# A nanobody loop against an EthD family reductase

An arginine on a helix of the EthD family reductase from Sulfobacillus offered a binder two kinds of contact: a positively charged tip and a long stem to lie against. Around it were a second arginine, a glutamine and several nonpolar side chains. This site was the target of a 126-residue nanobody, varied by a script one substitution at a time. The structures and outcomes described here were all computed, and no binding was measured.

Target sequence (possibly one domain of the protein): MVSLFALYRRPADEAAFLDYYRNHHVPLARTMPGLLSLEWGHPSALAPGESAEWYIVAEMRFANRAAMDAALASSEGRAALRDVQQFAGNLVTMRVVNWE

Starting nanobody: QVQLVESGGGPVEAGGSLRLSCAASGRIPDDDLMAWFRQAPGKEREFLSVLKWSGELLSIADSVKGRFTMSRDPAKITVYLQMNGLKPEDTAVYYCAAAEGDLALFAPFWWAYDDWGQGTQVTVSS

Computed backbone of the complex, before any changes:
Amino acid sequence: MVSLFALYRRPADEAAFLDYYRNHHVPLARTMPGLLSLEWGHPSALAPGESAEWYIVAEMRFANRAAMDAALASSEGRAALRDVQQFAGNLVTMRVVNWE
Amino acid sequence: QVQLVESGGGPVEAGGSLRLSCAASGRIPDDDLMAWFRQAPGKEREFLSVLKWSGELLSIADSVKGRFTMSRDPAKITVYLQMNGLKPEDTAVYYCAAAEGDLALFAPFWWAYDDWGQGTQVTVSS
């Protein structure tokens, strides 16, 4: 089991960013072949009243690394990656987790 | 689509130098990416370096920083990888790759690249 995490810093226009993310980017990302699940949310700081470093965290799960790589290499995956570069290229960090 | 042909690989003694070349078979848009990767037996393909065809060096892997230098010759439509201070762990097949610039954020990842050369073997003896 492998997860691809997308971590987004706070944008200047949060409402516009969230509207695009929810209504355009997420539906596009859900078309990737071999994607088992996509969940996303707004992290909070552990301490009340403090700002979280990340504005949005998304987890995309795949059966294994090969399935993730095939998904990202597909026409659907490449379209999603181009989209993330376009709307969030200066804000996004991506990481892979290989679950024990 | 562009055809890529690597050359300049071969055997070399530890501490030595090699210069790899990758000739492209057609025009490369200024915003497109050209990159070097390598793959050792039993290992995943490792990113080494990437530039935009305009000449802007975008990134070089920490594992080779200070030893490897990427450059281009626009007249020959060729990119180079100058490798100095070679070590036995640099033994691998070295690949040249090309991609459209709209995937620049993902330039270190092999799945971002559309066109690949056949590879050239570099073997570093101790």

Numbering runs sequentially along each chain and follows no antibody scheme. Every nanobody residue discussed lies in CDR3, between positions 100 and 114, and all lower numbers belong to the target.

In the starting model, the nanobody's Glu100 and Asp102 paired with that first arginine, Arg82, and Asp114 with the second, Arg78. The loop's backbone hydrogen-bonded to Gln85, while Leu103, Phe106 and Trp111 gathered around Leu81. Each variant was compared with the incumbent, the best design up to that point.

## 1. Phe106Arg

The nanobody's Phe106 rested against the target's Leu81, Val84 and Met94. Substituting arginine brought a predicted loss, and the variant had no reliable binding pose. A charged group was probably a poor match for three nonpolar neighbours, especially on a face already bearing arginines.

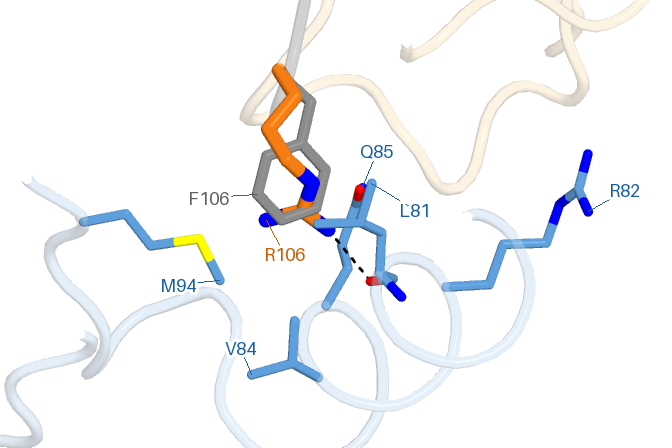
Phe106Arg near the target's Leu81, Val84 and Met94, with the old side chain in gray, the new one in orange and target residues in blue. Here and below, any dashes link polar atoms that lie close in one sampled model; a bond that most other predictions lack is treated as absent in the text.

## 2. Phe106Leu

Leucine replaced the same ring, which spanned Leu81, Val84 and Met94. The score was essentially unchanged, and Phe106 stayed. The nanobody settled differently: Leu106 lay against Leu81 and Arg82, Leu105 reached Val84, and Trp111 leaned on Arg78, while both salt bridges to Arg82 disappeared. A smaller nonpolar residue was evidently tolerable, perhaps because new packing offset the lost ion pairs.

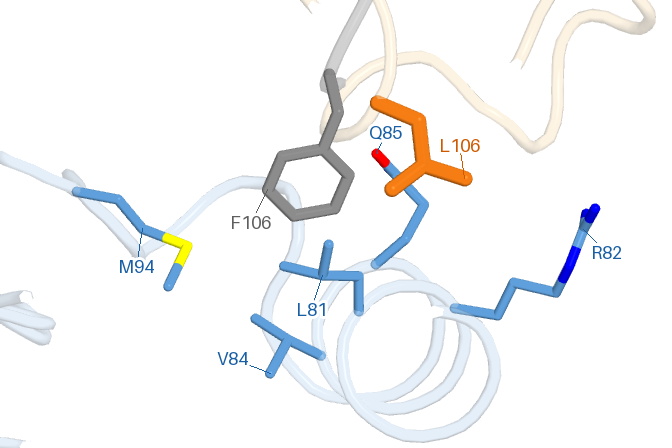
Phe106Leu with the target's Leu81, Arg82, Val84, Gln85 and Met94.

## 3. Asp102Gly

Asp102 lay against the target's Arg82, formed a salt bridge with it and made a backbone hydrogen bond to Gln85. Changing it to glycine produced a large predicted gain, and this variant became the incumbent.

Gly102 only grazed those two residues, but Gly101 now made a backbone hydrogen bond to Arg82, and Leu103 extended its packing to Arg78. Asp114 lost its salt bridge to Arg78. Glycine takes little room and allows unusual backbone angles, so it may have let the loop fit the helix in a way worth more than the ion pairs surrendered.

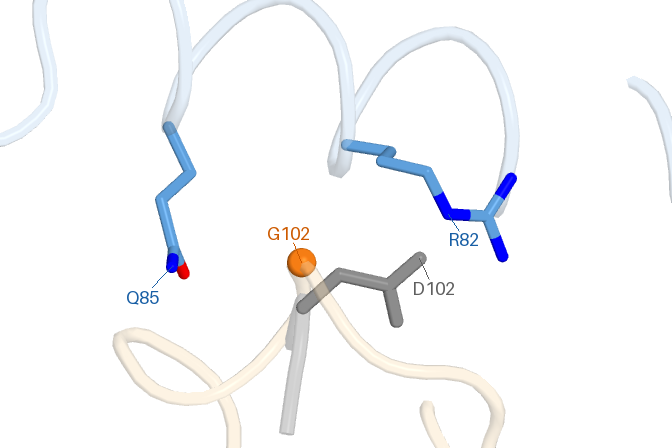
Asp102Gly beside the target's Arg82 and Gln85.

## 4. Gly101Pro

Gly101, with its backbone hydrogen bond to the target's Arg82, was changed to proline. The variant underperformed in silico. The backbone at 101 bonded to Gln85 instead, and Asp114 recovered its bridge to Arg78. Proline's ring restricts the backbone and may have excluded the conformation that suited this stretch.

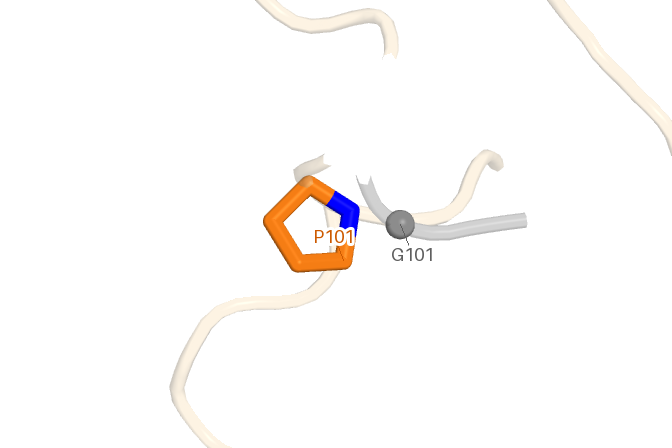
Gly101Pro, with no target residue close enough to be drawn.

## 5. Glu100Asp

Glu100 formed a salt bridge with the target's Arg82, and aspartate offered the same charge on a shorter arm. The two designs came out about level, so glutamate remained. Asp100 kept the bridge and also packed against Arg82, suggesting that either acid could reach. Gly101 switched its hydrogen bond from Arg82 to Gln85 with no evident net cost.

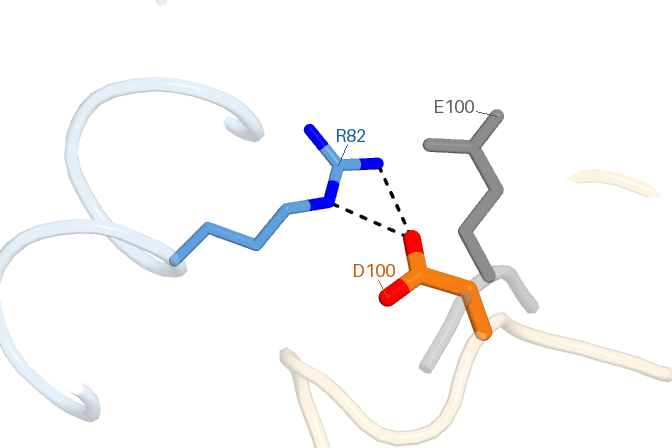
Glu100Asp beside the target's Arg82.

## 6. Leu103Tyr

Leu103 nestled among the target's Arg78, Leu81 and Arg82. With tyrosine there, the design was markedly inferior by the score. Tyr103 touched all three residues and added a hydrogen bond to the backbone of Arg78. The Asp114 salt bridge also returned, although Gly101 lost its bond to Arg82. Despite the added contacts, the larger ring may have disturbed the seating of the loop.

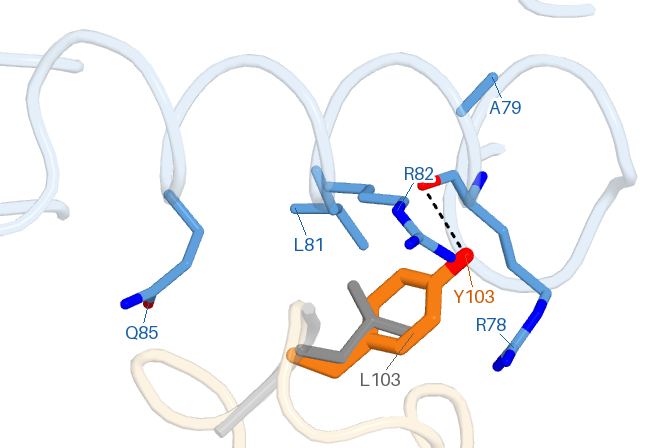
Leu103Tyr among the target's Arg78, Ala79, Leu81, Arg82 and Gln85.

## 7. Leu103Glu

Glutamate took the place of the leucine lying between the target's two arginines and Leu81. A large predicted loss followed, with no dependable pose. An acid might seem a natural partner for arginines, but this position probably faced their hydrocarbon stems and Leu81, where a carboxylate would be costly to strip of water.

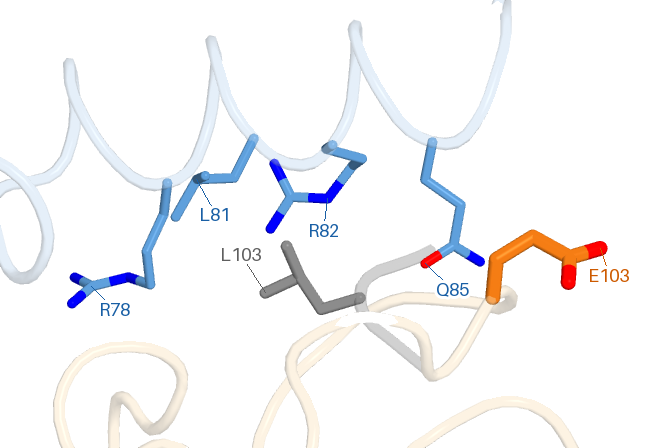
Leu103Glu laid onto the earlier design's pose, with the target's Arg78, Leu81, Arg82 and Gln85.

## 8. Asp114Trp

In the incumbent, Asp114 touched the target's Arg78 without forming a salt bridge. The tryptophan variant underperformed badly in silico. Trp114 also lay against Arg78, and Gly101 traded its bond to Arg82 for one to Gln85. Aromatic rings can stack well on arginine, but here that apparently failed to make up for the added bulk or the missing negative charge.

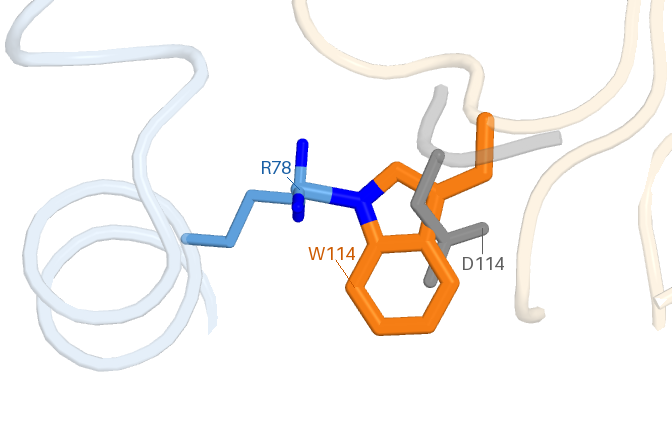
Asp114Trp beside the target's Arg78.

## 9. Asp114Tyr

Tyrosine was next substituted for the aspartate resting on the target's Arg78. The result was a predicted loss, less severe than with tryptophan. Tyr114 scarcely reached the arginine, neighbouring Tyr113 gained a backbone hydrogen bond to it, and Gly101 lost its bond to Arg82. Both aromatic variants had removed an acid from beside a positive charge, a plausible shared cause.

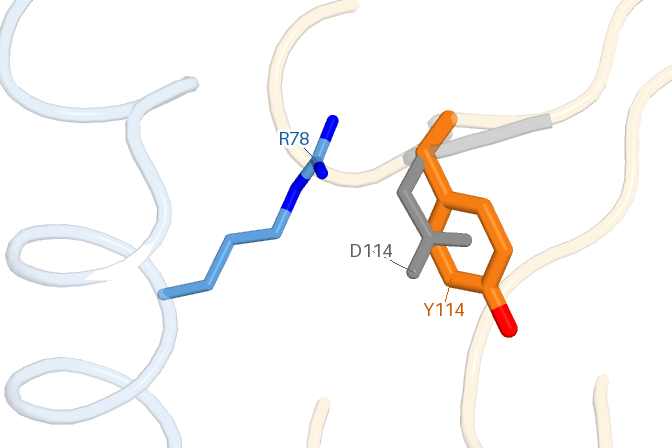
Asp114Tyr beside the target's Arg78.

## 10. Leu103Thr

Threonine, shorter and partly polar, replaced the leucine that contacted the target's Arg78, Leu81 and Arg82. By the score this variant was far inferior, and it could not be placed on the target with confidence. Threonine probably lacked the reach and the nonpolar surface to fill leucine's place.

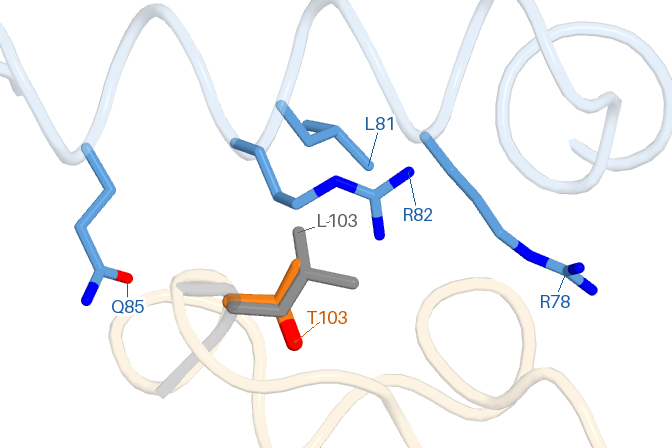
Leu103Thr with the target's Arg78, Leu81, Arg82 and Gln85.

## 11. Trp111Leu

Trp111 covered the target's Asp69, Leu72, Ala73 and Leu81, linking two parts of the helical surface. Exchanging it for leucine caused a large predicted loss and left the binding pose uncertain. Nonpolar character alone seemed insufficient, presumably because leucine could not span the area covered by the broad indole ring.

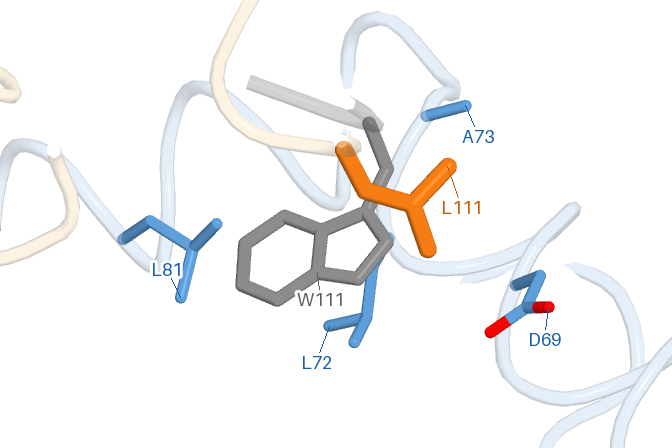
Trp111Leu with the target's Asp69, Leu72, Ala73 and Leu81.

## 12. Leu103Arg

Arginine was substituted for Leu103, the residue tucked against the target's Arg78, Leu81 and Arg82. The variant fell far short of the incumbent in silico, and no trustworthy pose emerged. Repulsion from the flanking arginines was likely, but since the opposite charge had fared poorly too, the broader lesson appeared to be a need for a well-fitting nonpolar side chain.

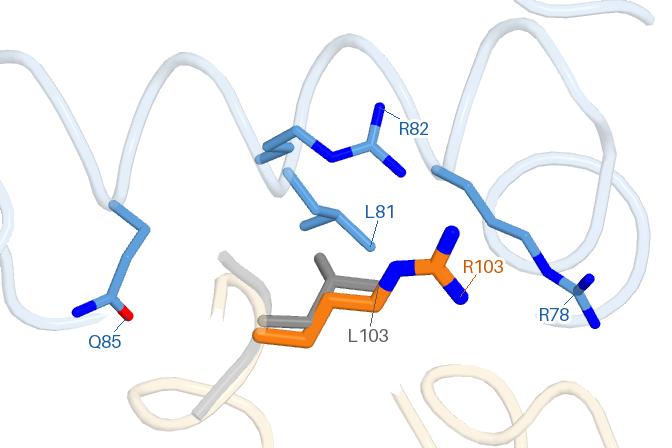
Leu103Arg with the target's Arg78, Leu81, Arg82 and Gln85.

## 13. Ala104Val

Ala104 engaged the target through a backbone hydrogen bond to Gln85. Valine in its place gave a steep predicted loss. That bond survived, Gly102 added another to Gln85, and Asp114 bridged to Arg78. However, Gly101 let go of Arg82 and Leu103 no longer packed on Arg78. The larger side chain may have nudged the loop out of its preferred position.

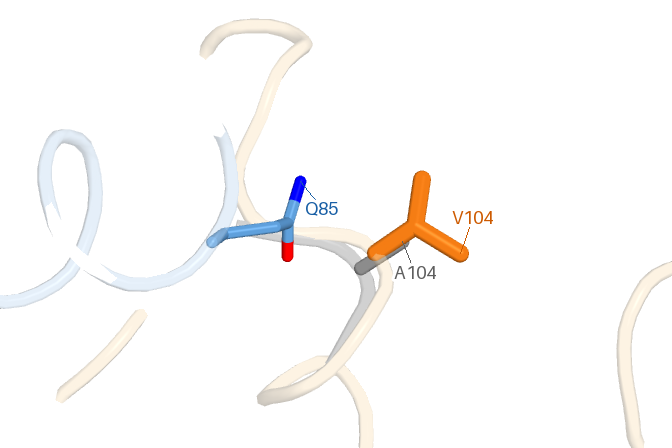
Ala104Val beside the target's Gln85.

## 14. Trp111Asp

Aspartate replaced the tryptophan spread across the target's Asp69, Leu72, Ala73 and Leu81. This design was much inferior by the score and lacked a credible pose. Like leucine, aspartate gave up the ring's wide footprint, and it probably added a further penalty by bringing negative charge near Asp69 and the nonpolar patch.

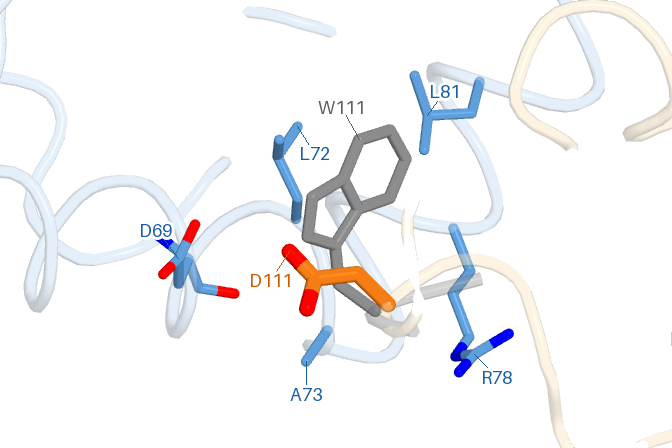
Trp111Asp with the target's Asp69, Leu72, Ala73, Arg78 and Leu81.

## 15. Gly102Asn

Gly102, in only faint contact with the target's Arg82 and Gln85, was changed to asparagine. The predicted loss was large. Asn102 packed on Arg82 and made a backbone hydrogen bond to Gln85, while Asp114 regained its salt bridge. The Gly101 bond to Arg82 and the Leu103 contact with Arg78 both vanished. This largely recreated the starting arrangement, suggesting that aspartate's drawback had been the presence of a side chain more than its charge.

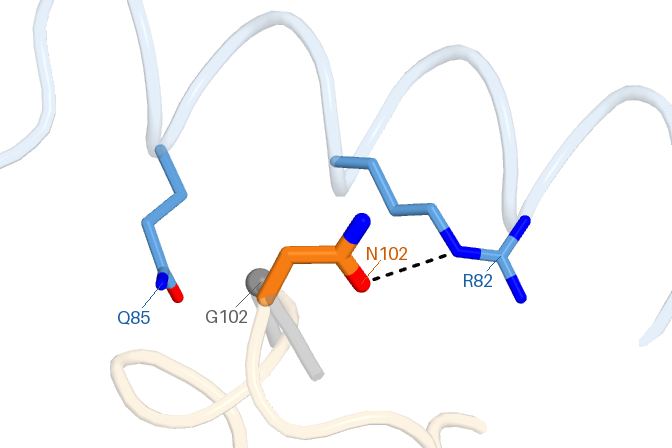
Gly102Asn beside the target's Arg82 and Gln85.

## 16. Phe109Tyr

Phe109 had no consistent contact with the target, and tyrosine added just a hydroxyl group to its ring. The variant outperformed the incumbent in silico and succeeded it, carrying Gly102 along. Tyr109 made no steady contact either, so the interface did not explain the gain. An effect on the loop's own conformation was possible but unproven.

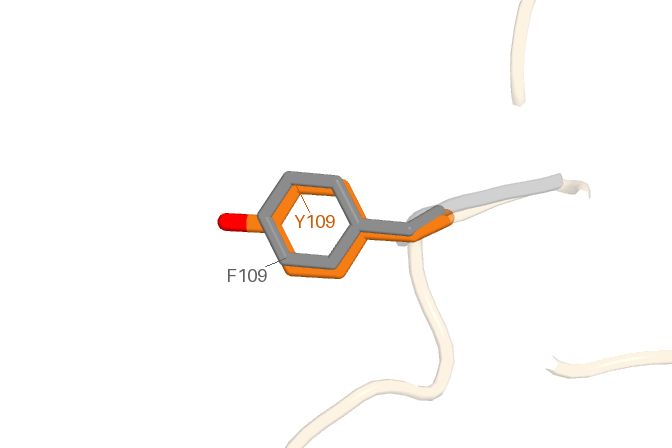
Phe109Tyr, with no target residue near enough to be drawn.

## 17. Ala104Arg

Arginine replaced the alanine whose backbone bonded to the target's Gln85. The design underperformed the new incumbent by a wide margin in silico. The bond to Gln85 persisted and Phe106 picked up Val84, but Gly101 lost its bond to Arg82. Valine and arginine differ greatly in chemistry, so their similar outcomes pointed to size as the likely problem at 104.

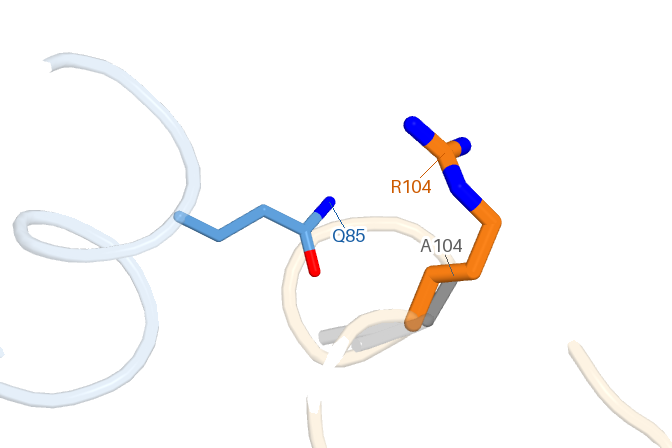
Ala104Arg beside the target's Gln85.

## 18. Gly102Ala

Alanine added a single methyl group to the glycine that brushed the target's Arg82 and Gln85. Even this was inferior by the score, though the setback was smaller than with asparagine. Ala102 packed on Arg82 and bonded through its backbone to Gln85, while the Gly101 bond to Arg82 was again lost. Aspartate, asparagine and alanine had all trailed glycine, consistent with a bend that fitted best with no side chain.

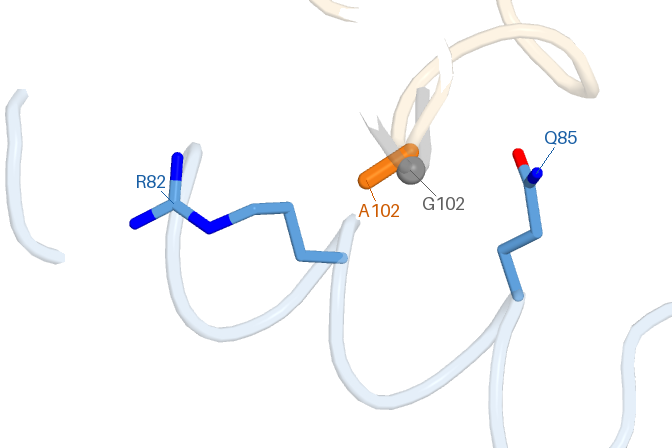
Gly102Ala beside the target's Arg82 and Gln85.

## 19. Asp114Glu

Asp114, which leaned on the target's Arg78 without pairing with it, was lengthened to glutamate. The substitution yielded a predicted gain and was kept. Glu114 formed a salt bridge with Arg78, and no other contact was lost. Several weaker variants had restored this bridge with aspartate, but always while giving up the bond between Gly101 and Arg82. The extra methylene apparently allowed both at once.

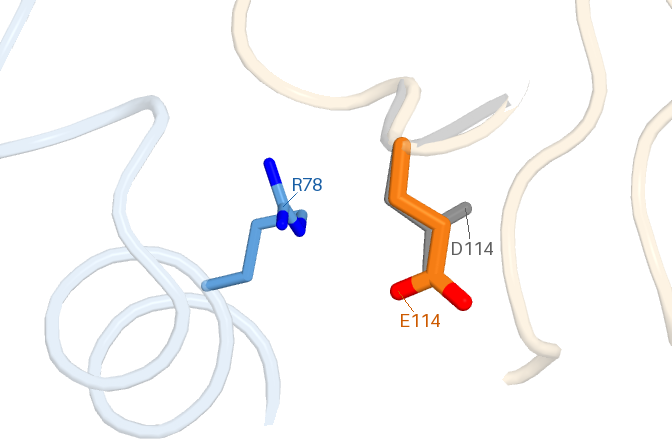
Asp114Glu beside the target's Arg78.

## What this target wants from a binder

The best design combined Asp102Gly, Phe109Tyr and Asp114Glu. It was far superior to the starting nanobody by the score, and its interface was predicted with confidence.

Final nanobody: QVQLVESGGGPVEAGGSLRLSCAASGRIPDDDLMAWFRQAPGKEREFLSVLKWSGELLSIADSVKGRFTMSRDPAKITVYLQMNGLKPEDTAVYYCAAAEGGLALFAPYWWAYEDWGQGTQVTVSS

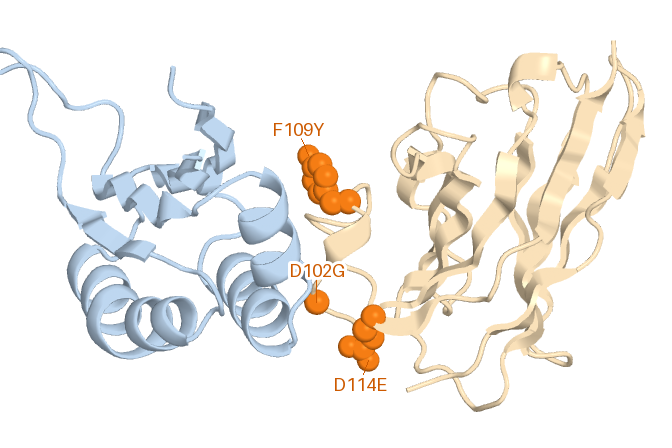
The whole final complex, with the target in pale blue, the nanobody in pale orange and the side chains that differ from the start as orange spheres.

The predictions favored a nonpolar core around the target's Leu81. Binder position 103 did best with leucine between Arg78 and Arg82, and position 111 with tryptophan reaching across to Asp69, Leu72 and Ala73. Position 106 preferred phenylalanine or leucine to arginine. Trp110 also lay on Asp69 and Ala73, but was never varied.

Beside this core, the models favored an acid for each target arginine: glutamate or aspartate at 100 for Arg82, and the longer glutamate at 114 for Arg78. Between them they favored a slender stretch of Gly101, Gly102 and Ala104, which together with Leu105 presented its backbone to Arg82 and Gln85. Tyrosine was preferred to phenylalanine at 109, for reasons the contacts did not reveal.

The predictions argued against charge in the nonpolar core, a smaller residue at 111, aromatic rings at 103 or 114, proline at 101, and added bulk at 102 or 104. An extra hydrogen bond or salt bridge was no guarantee of better predicted binding, and seemed to help only when the loop kept its fit against the helix.